Minibinder design against an archaeal dTDP-4-dehydrorhamnose 3,5-epimerase

Target, the epimerase from a Euryarchaeota archaeon: MIAGTIIRPLKRLVDERGSLMEMMRLDWSDVFKSVPMSYVSMSYPGVIRAWHAHPRTKQRDSFVVPSGMIKAVVYDEATREVNEHILGEENPVLLSFDGTKWHGFKCLGTKPCLLINFPDKMYDYANPDEARRPFNDPAIPYNWDIVMK

Starting binder, 64 residues: DREYVVFTLETKKGLVVFFIDFFPGMKDRLKEYVRENYGEEDAEKAAKHFDYFFENNGFFSISS

Co-folded model of the target and the binder:
Amino acid sequence: MIAGTIIRPLKRLVDERGSLMEMMRLDWSDVFKSVPMSYVSMSYPGVIRAWHAHPRTKQRDSFVVPSGMIKAVVYDEATREVNEHILGEENPVLLSFDGTKWHGFKCLGTKPCLLINFPDKMYDYANPDEARRPFNDPAIPYNWDIVMK
Amino acid sequence: DREYVVFTLETKKGLVVFFIDFFPGMKDRLKEYVRENYGEEDAEKAAKHFDYFFENNGFFSISS
């Protein structure tokens, strides 16, 4: 597993009145030292949002997917290691990783996915720390298509 | 369709962010959980914050 990756199981508590889940606690000190902001993104089925990196600020990202399912992928270019993580309603985890590594996700299944990120850096709208490469960049040894044989 | 609430609460143990499915009785469910894990003071704060949010934002269901 790529260095700096933490997977924390989450608990969705369900009863006849509804459900609730803690997505983030600041006292999870193995994951968080600060969380200056949060954002939510919604993606339709099959949408790919990749590849991103945060080389200047060295932002750590922490993903929770409370609705829908995603395949999140982290790529370490120095080692060429690729890690895949399937998370969402049917596997509720917080995925935390070194955001200097190339990363992205694909919305799986037939319903939209909600991804909430708890980054450890404030987004600077005047000077965003967002490096980008095409999702199908041939230099990255990863294919987003699901292959079943 | 399902409705949800992303609910932020500053507790004696620090900041906590919840994802809560919006069902009848979810206020009581949240209050019970917060009382058990964070204590009565935070539970009452959560209940008051829930009432303020609900009363002032006018949630409505579009699933019917």
């Amino acid at each position: 597993m790529i260095a700096g990756t933490i997977i924390r199981p989450l608990k969705r508590l369900v009863d006849e009145r509804g459900s609730l889940m803690e997505m983030m606690r600041l006292d999870w000190s193995d994951v968080f030292k600060s969380v200056p902001m949060s954002y939510v993104s919604m993606s339709y089925p099959g949408v790919i949002r990749a590849w991103h990196a945060h080389p200047r600020t060295k932002q750590r990202d922490s993903f929770v997917v409370p609705s829908g399912m995603i395949k999140a992928v982290v790529y370490d270019e120095a080692t060429r290691e690729v890690n895949e993580h399937i998370l969402g309603e049917e596997n509720p985890v917080l995925l935390s990783f070194d955001g200097t590594k190339w990363h992205g996700f694909k919305c799986l299944g037939t319903k939209p996915c909600l991804l909430i990120n708890f980054p450890d850096k404030m987004y600077d709208y005047a000077n965003p720390d967002e490096a980008r490469r095409p999702f199908n960049d041939p230099a990255i040894p990863y294919n987003w298509d699901i292959v079943m044989k | 369709d399902r409705e949800y609430v992303v609910f932020t609460l500053e507790t004696k143990k620090g900041l906590v962010v919840f994802f809560i499915d919006f069902f009848p009785g979810m206020k009581d469910r949240l209050k019970e959980y917060v009382r058990e894990n964070y204590g009565e003071e935070d539970a009452e704060k959560a209940a008051k914050h829930f009432d303020y949010f609900f009363e002032n934002n006018g949630f409505f269901s579009i699933s019917s």

The site ran from the target's R12–G18 loop along strand S19–R25 to L26 and D27, and took in nearby residues such as V40, M42, P66, P112, L114, I116 and F118. All structures and outcomes here were computed, and none was confirmed by experiment. The starting binder could not be placed reliably on the target. Replacement positions always refer to the binder.

Round 1 replaced L with W at position 15, V with L at 16 and V with Y at 17, which was predicted to be deleterious. With these larger side chains on its second strand, the binder still found no dependable placement.

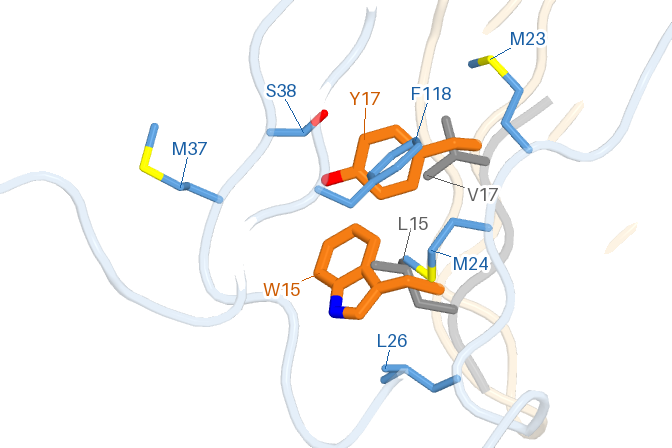
V to Y at 17 and L to W at 15, with old side chains gray, new ones orange, and target residues including M23, M24 and L26 blue. Each close-up shows one of several predicted models, with close polar atoms joined by dashes; the discussion ignores those that don't recur across predictions.

Round 2 brought R to F at position 29, Y to H at 33 and I to V at 62, a set predicted to be beneficial and carried forward. The binder now docked. Its F29 lay against target L13, D15 and R17–S19, its H33 touched target L13 and L20 and hydrogen-bonded to E22, and its V62 met target L114. An aromatic ring plausibly suited this loop better than a positive charge beside target R17.

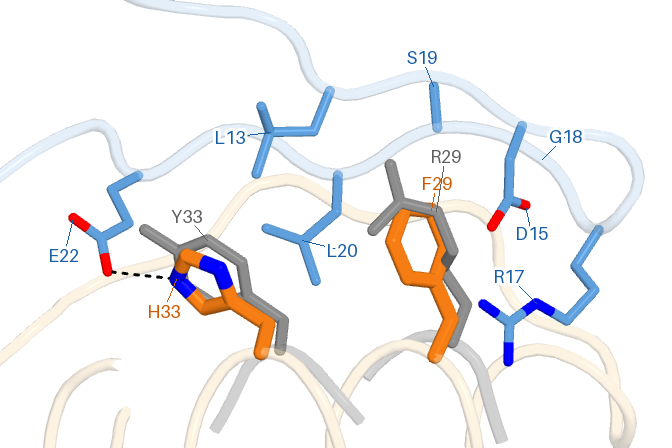
R to F at 29 and Y to H at 33, with target L13, R17, L20 and E22.

In round 3, M to A at position 26 was predicted to be deleterious. The methionine had rested against target R17 and G18, and alanine was probably too short to reach them. Binder R2 also came near the like charge of target K111.

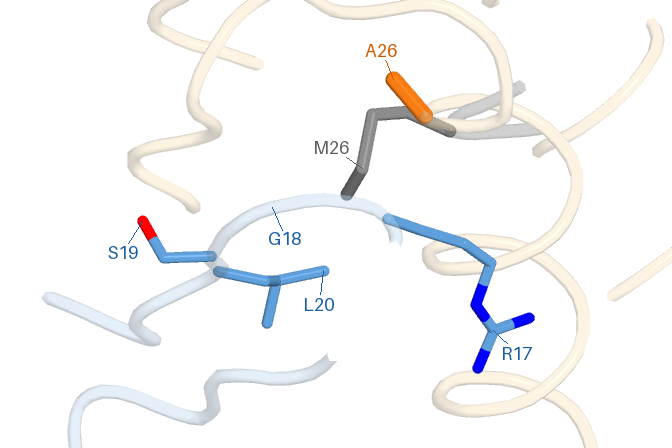
M to A at 26, with target R17 through L20.

Round 4 paired D to E at position 21 with F to M at 23. The prediction was beneficial, and both stayed. Binder E21 retained the hydrogen bonds to the backbone of target S19 and added contact with G18, perhaps through its extra length, while position 23 lost its contact with target R17.

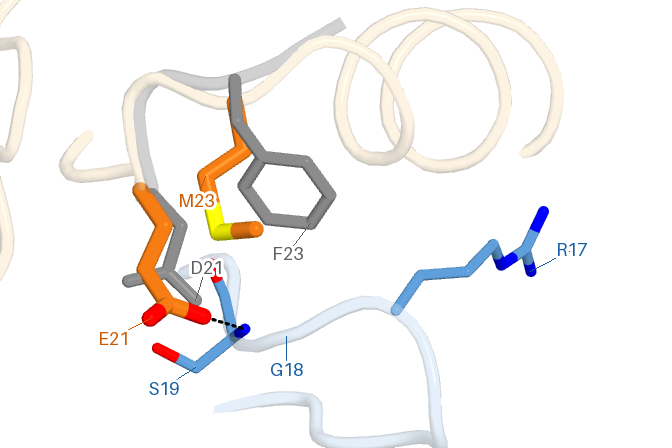
D to E at 21 and F to M at 23, with target R17, G18 and S19.

Round 5 combined V to I at position 6, V to R at 16 and F to H at 18, and was predicted to be strongly deleterious. Reliable docking disappeared. Binder V16 had lain against target E22 and R25, and binder F18 against L20 and E22. Arginine may have been repelled by R25, and histidine offered less nonpolar surface.

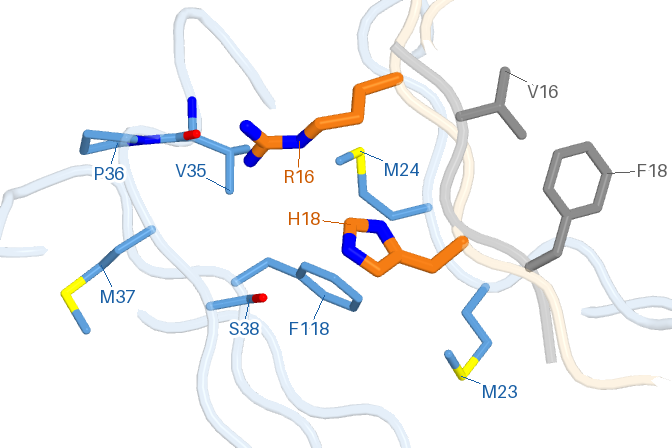
F to H at 18 and V to R at 16, overlaid on the earlier design's pose, with target residues including M23, M24 and F118.

Round 6 tried V to I at position 6 alone, which was predicted to be beneficial and was kept. The added carbon extended contact from target M23 to I116, apparently filling a hydrophobic patch, and binder F60 reached target L114. This pointed to position 16, 18 or both as the trouble in round 5.

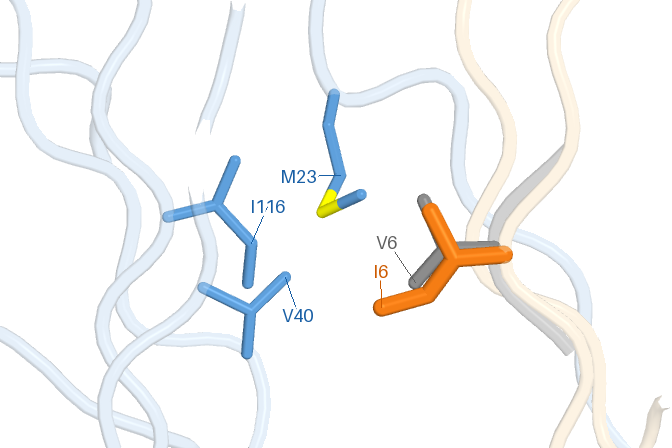
V to I at 6, with target M23, V40 and I116.

In round 7, F to L at position 7 and S to P at 63 were together predicted to be beneficial, and both entered the best design so far. Position 7 stayed off the interface. Where serine had grazed target K111, proline hydrogen-bonded to it through the backbone and sat against target P112. Contacts also shifted around the binder's first helix, with F29 gaining target L20.

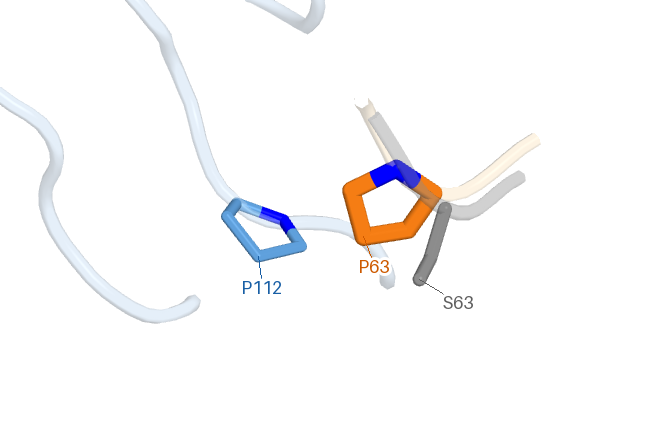
S to P at 63, with target P112.

Round 8, F to Y at position 19 with M to L at 26, had a strongly deleterious predicted effect. Tyrosine preserved the backbone pairing with target M21 but lost L114, suggesting that its hydroxyl fitted poorly among hydrophobic neighbors. Leucine only brushed the target loop that methionine had covered, and binder E21 lost a hydrogen bond to target S19.

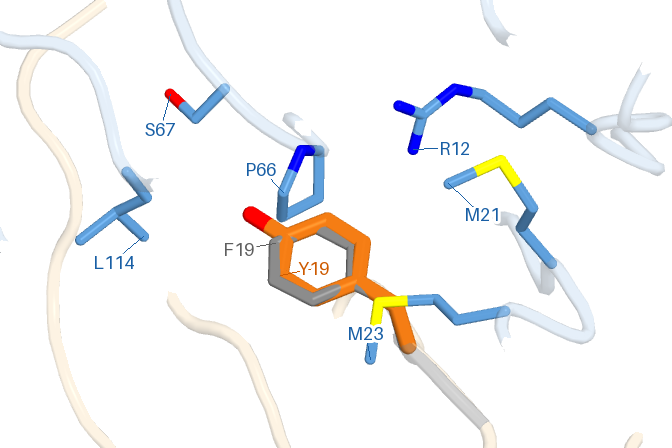
F to Y at 19, with target M21, M23, P66 and L114.

For round 9, V to Q at position 16 and E to Y at 32 were predicted to be highly deleterious. Glutamine hydrogen-bonded to target R25 but gave up contact with E22. Tyrosine could not replace the salt bridge from binder E32 to target R17.

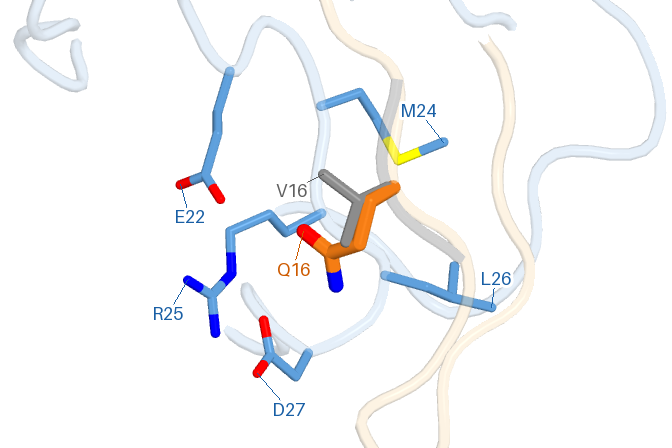
V to Q at 16, with target E22 and R25.

Round 10 made F to E at position 29, E to L at 32 and Y to E at 38, and the prediction was severely deleterious. The binder no longer settled reliably. It had given up the ring covering the target loop, the salt bridge to target R17, and a tyrosine that hydrogen-bonded to target E22 and R25.

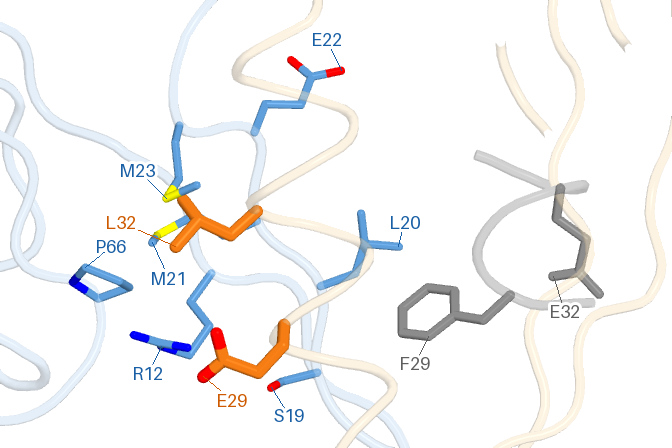
F to E at 29 and E to L at 32, overlaid on the earlier design's pose, with target R12, S19 through M23 and P66.

Round 11 joined E to A at position 32 with F to R at 60, a pair predicted to be strongly deleterious. The bridge to target R17 went again, position 60 left target L114, and binder P63 lost target K111 and P112. Either replacement could have been responsible.

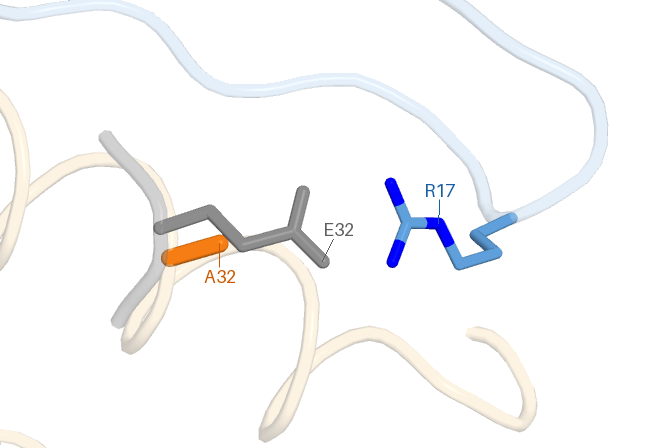
E to A at 32, with target R17.

Round 12 introduced K to Y at position 13, F to A at 18, L to Y at 30 and Y to K at 38. The predicted result was highly deleterious, with no dependable docking. Removing the like charge near target R25 at position 13 did not rescue a design that had lost the ring against target L20 and E22 and the tyrosine's hydrogen bonds.

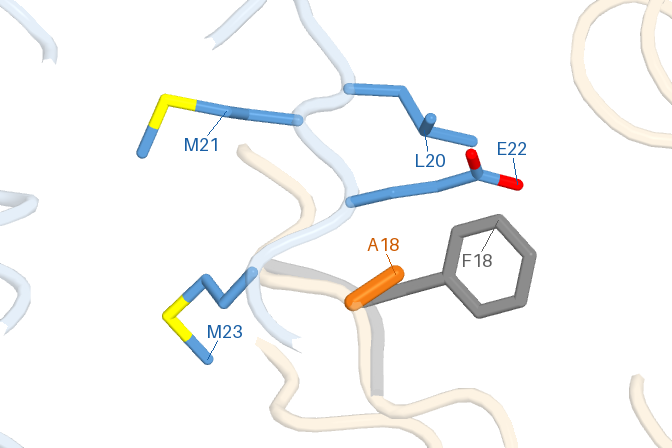
F to A at 18, with target L20 through M23.

In round 13, V to H at position 16 was by itself predicted to be strongly deleterious. Histidine still touched target E22 and R25 and formed a hydrogen bond to E22, but binder H33 lost its own bond to that residue. Together with the arginine and glutamine variants, this suggested that larger polar side chains disturbed the arrangement here.

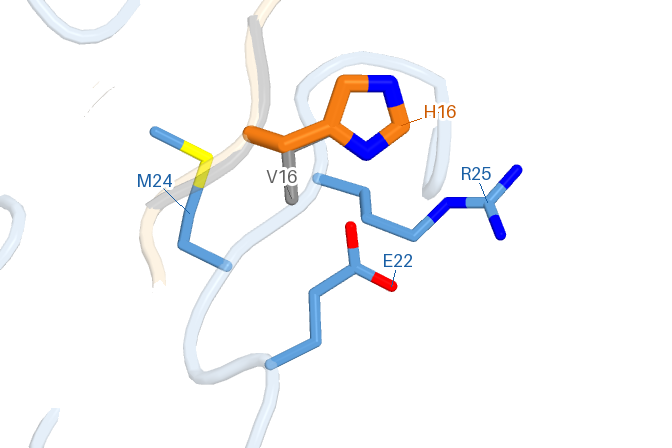
V to H at 16, with target E22, M24 and R25.

Round 14 took M to A at position 26, E to D at 32 and F to E at 54. The set was predicted to be beneficial and was adopted. Aspartate maintained the salt bridge to target R17, and position 54 faced no target residue. Alanine shed most of methionine's contacts, but binder M23 now met target R17 and G18, and binder E21 met G18. That compensation may explain the contrast with round 3.

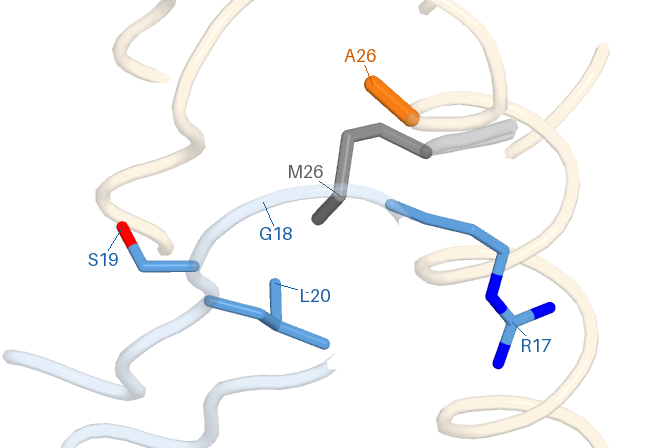
M to A at 26, with target R17 through L20.

Round 15, F to W at position 18 and A to S at 26, was predicted to be deleterious. Tryptophan kept target E22 but lost L20, so the larger ring probably fitted less well. Serine, like alanine, only skimmed target R17.

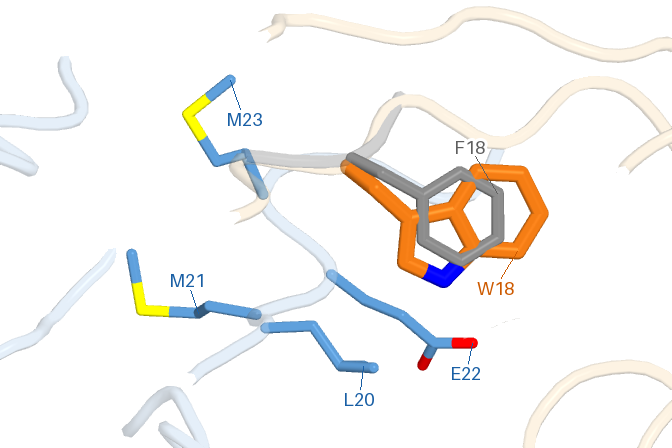
F to W at 18, with target L20 through M23.

In round 16, T to F at position 8, K to E at 48 and E to K at 55 were predicted to be neutral and were not retained. Phenylalanine just grazed target S38, and both charge reversals lay away from the interface.

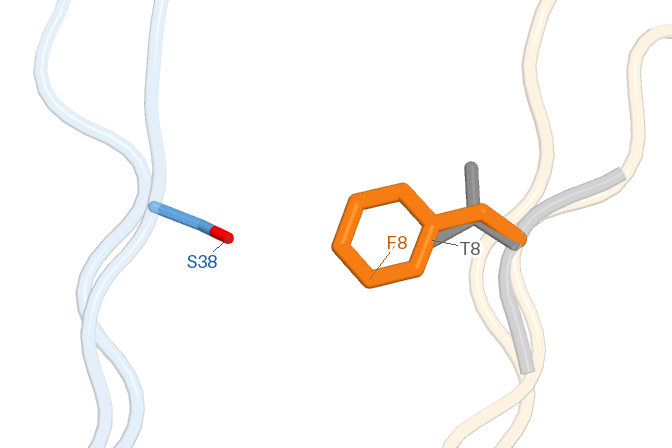
T to F at 8, with target S38.

Round 17 comprised F to Y at position 22, F to L at 53, F to I at 59 and F to L at 60. Predicted to be beneficial, all were kept. None of the new side chains held a target contact, and binder V62 took over target L114 from F60. The contacts did not explain the gain.

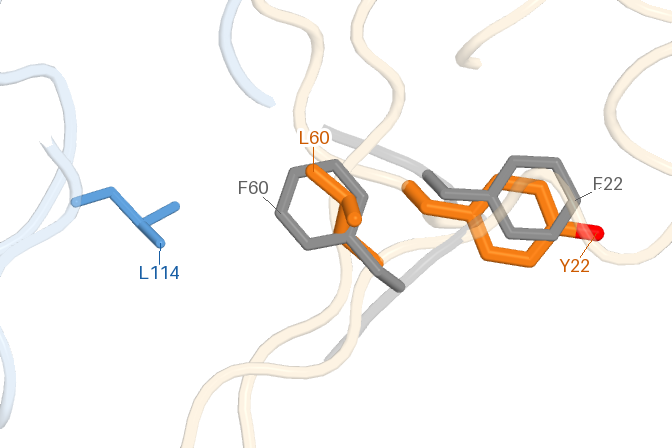
F to L at 60 and F to Y at 22, with target L114.

Round 18 tested P to Y at position 24 and D to E at 28, with a neutral prediction, and neither was kept. Both positions made only glancing contact with target R17, before and after.

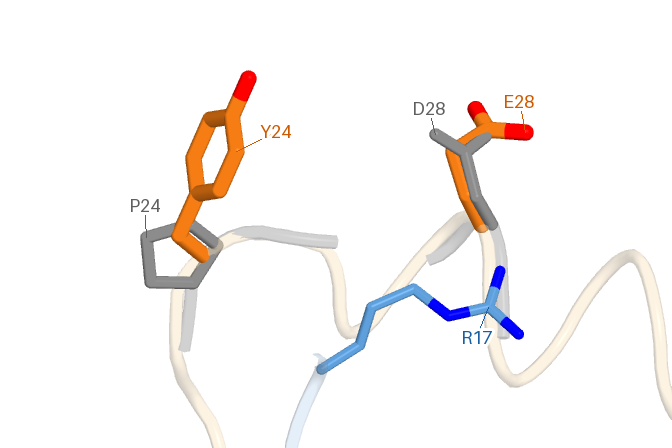
P to Y at 24 and D to E at 28, with target R17.

The best design overall came from round 17. It was predicted to be far better than the start, with a confidently modelled interface.

Final binder: DREYVILTLETKKGLVVFFIEYMPGAKDFLKDHVRENYGEEDAEKAAKHFDYLEENNGILSVPS

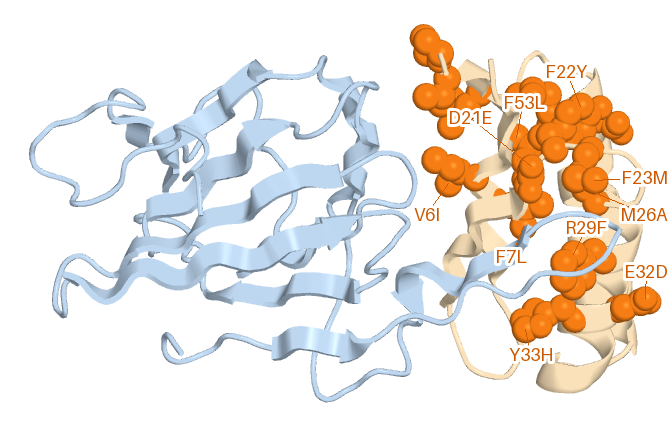
The final complex, with the target pale blue, the binder pale orange and side chains that differ from the start as orange spheres.

The predictions favored a binder strand, residues 15 to 21, paired backbone to backbone with the target's S19–L26 stretch. Along it they favored compact valine at 16 beside target E22 and R25, and phenylalanine at 18 and 19 against target L20 and the M23, P66 and L114 patch. Binder I6 extended the hydrophobic contact to target V40 and I116, while binder V62 and P63 covered target L114, M42 and P112.

On the binder's first helix, the favored residues were an aromatic at 29 over the target loop, an acid at 32 for target R17, histidine at 33 for target E22, and tyrosine at 38 for target E22 and R25. The clearest thing to avoid was a larger polar residue at 16. Replacing F18, F19, F29 or Y38, or removing the acid at 32, was also disfavored, though only ever in combination with other replacements.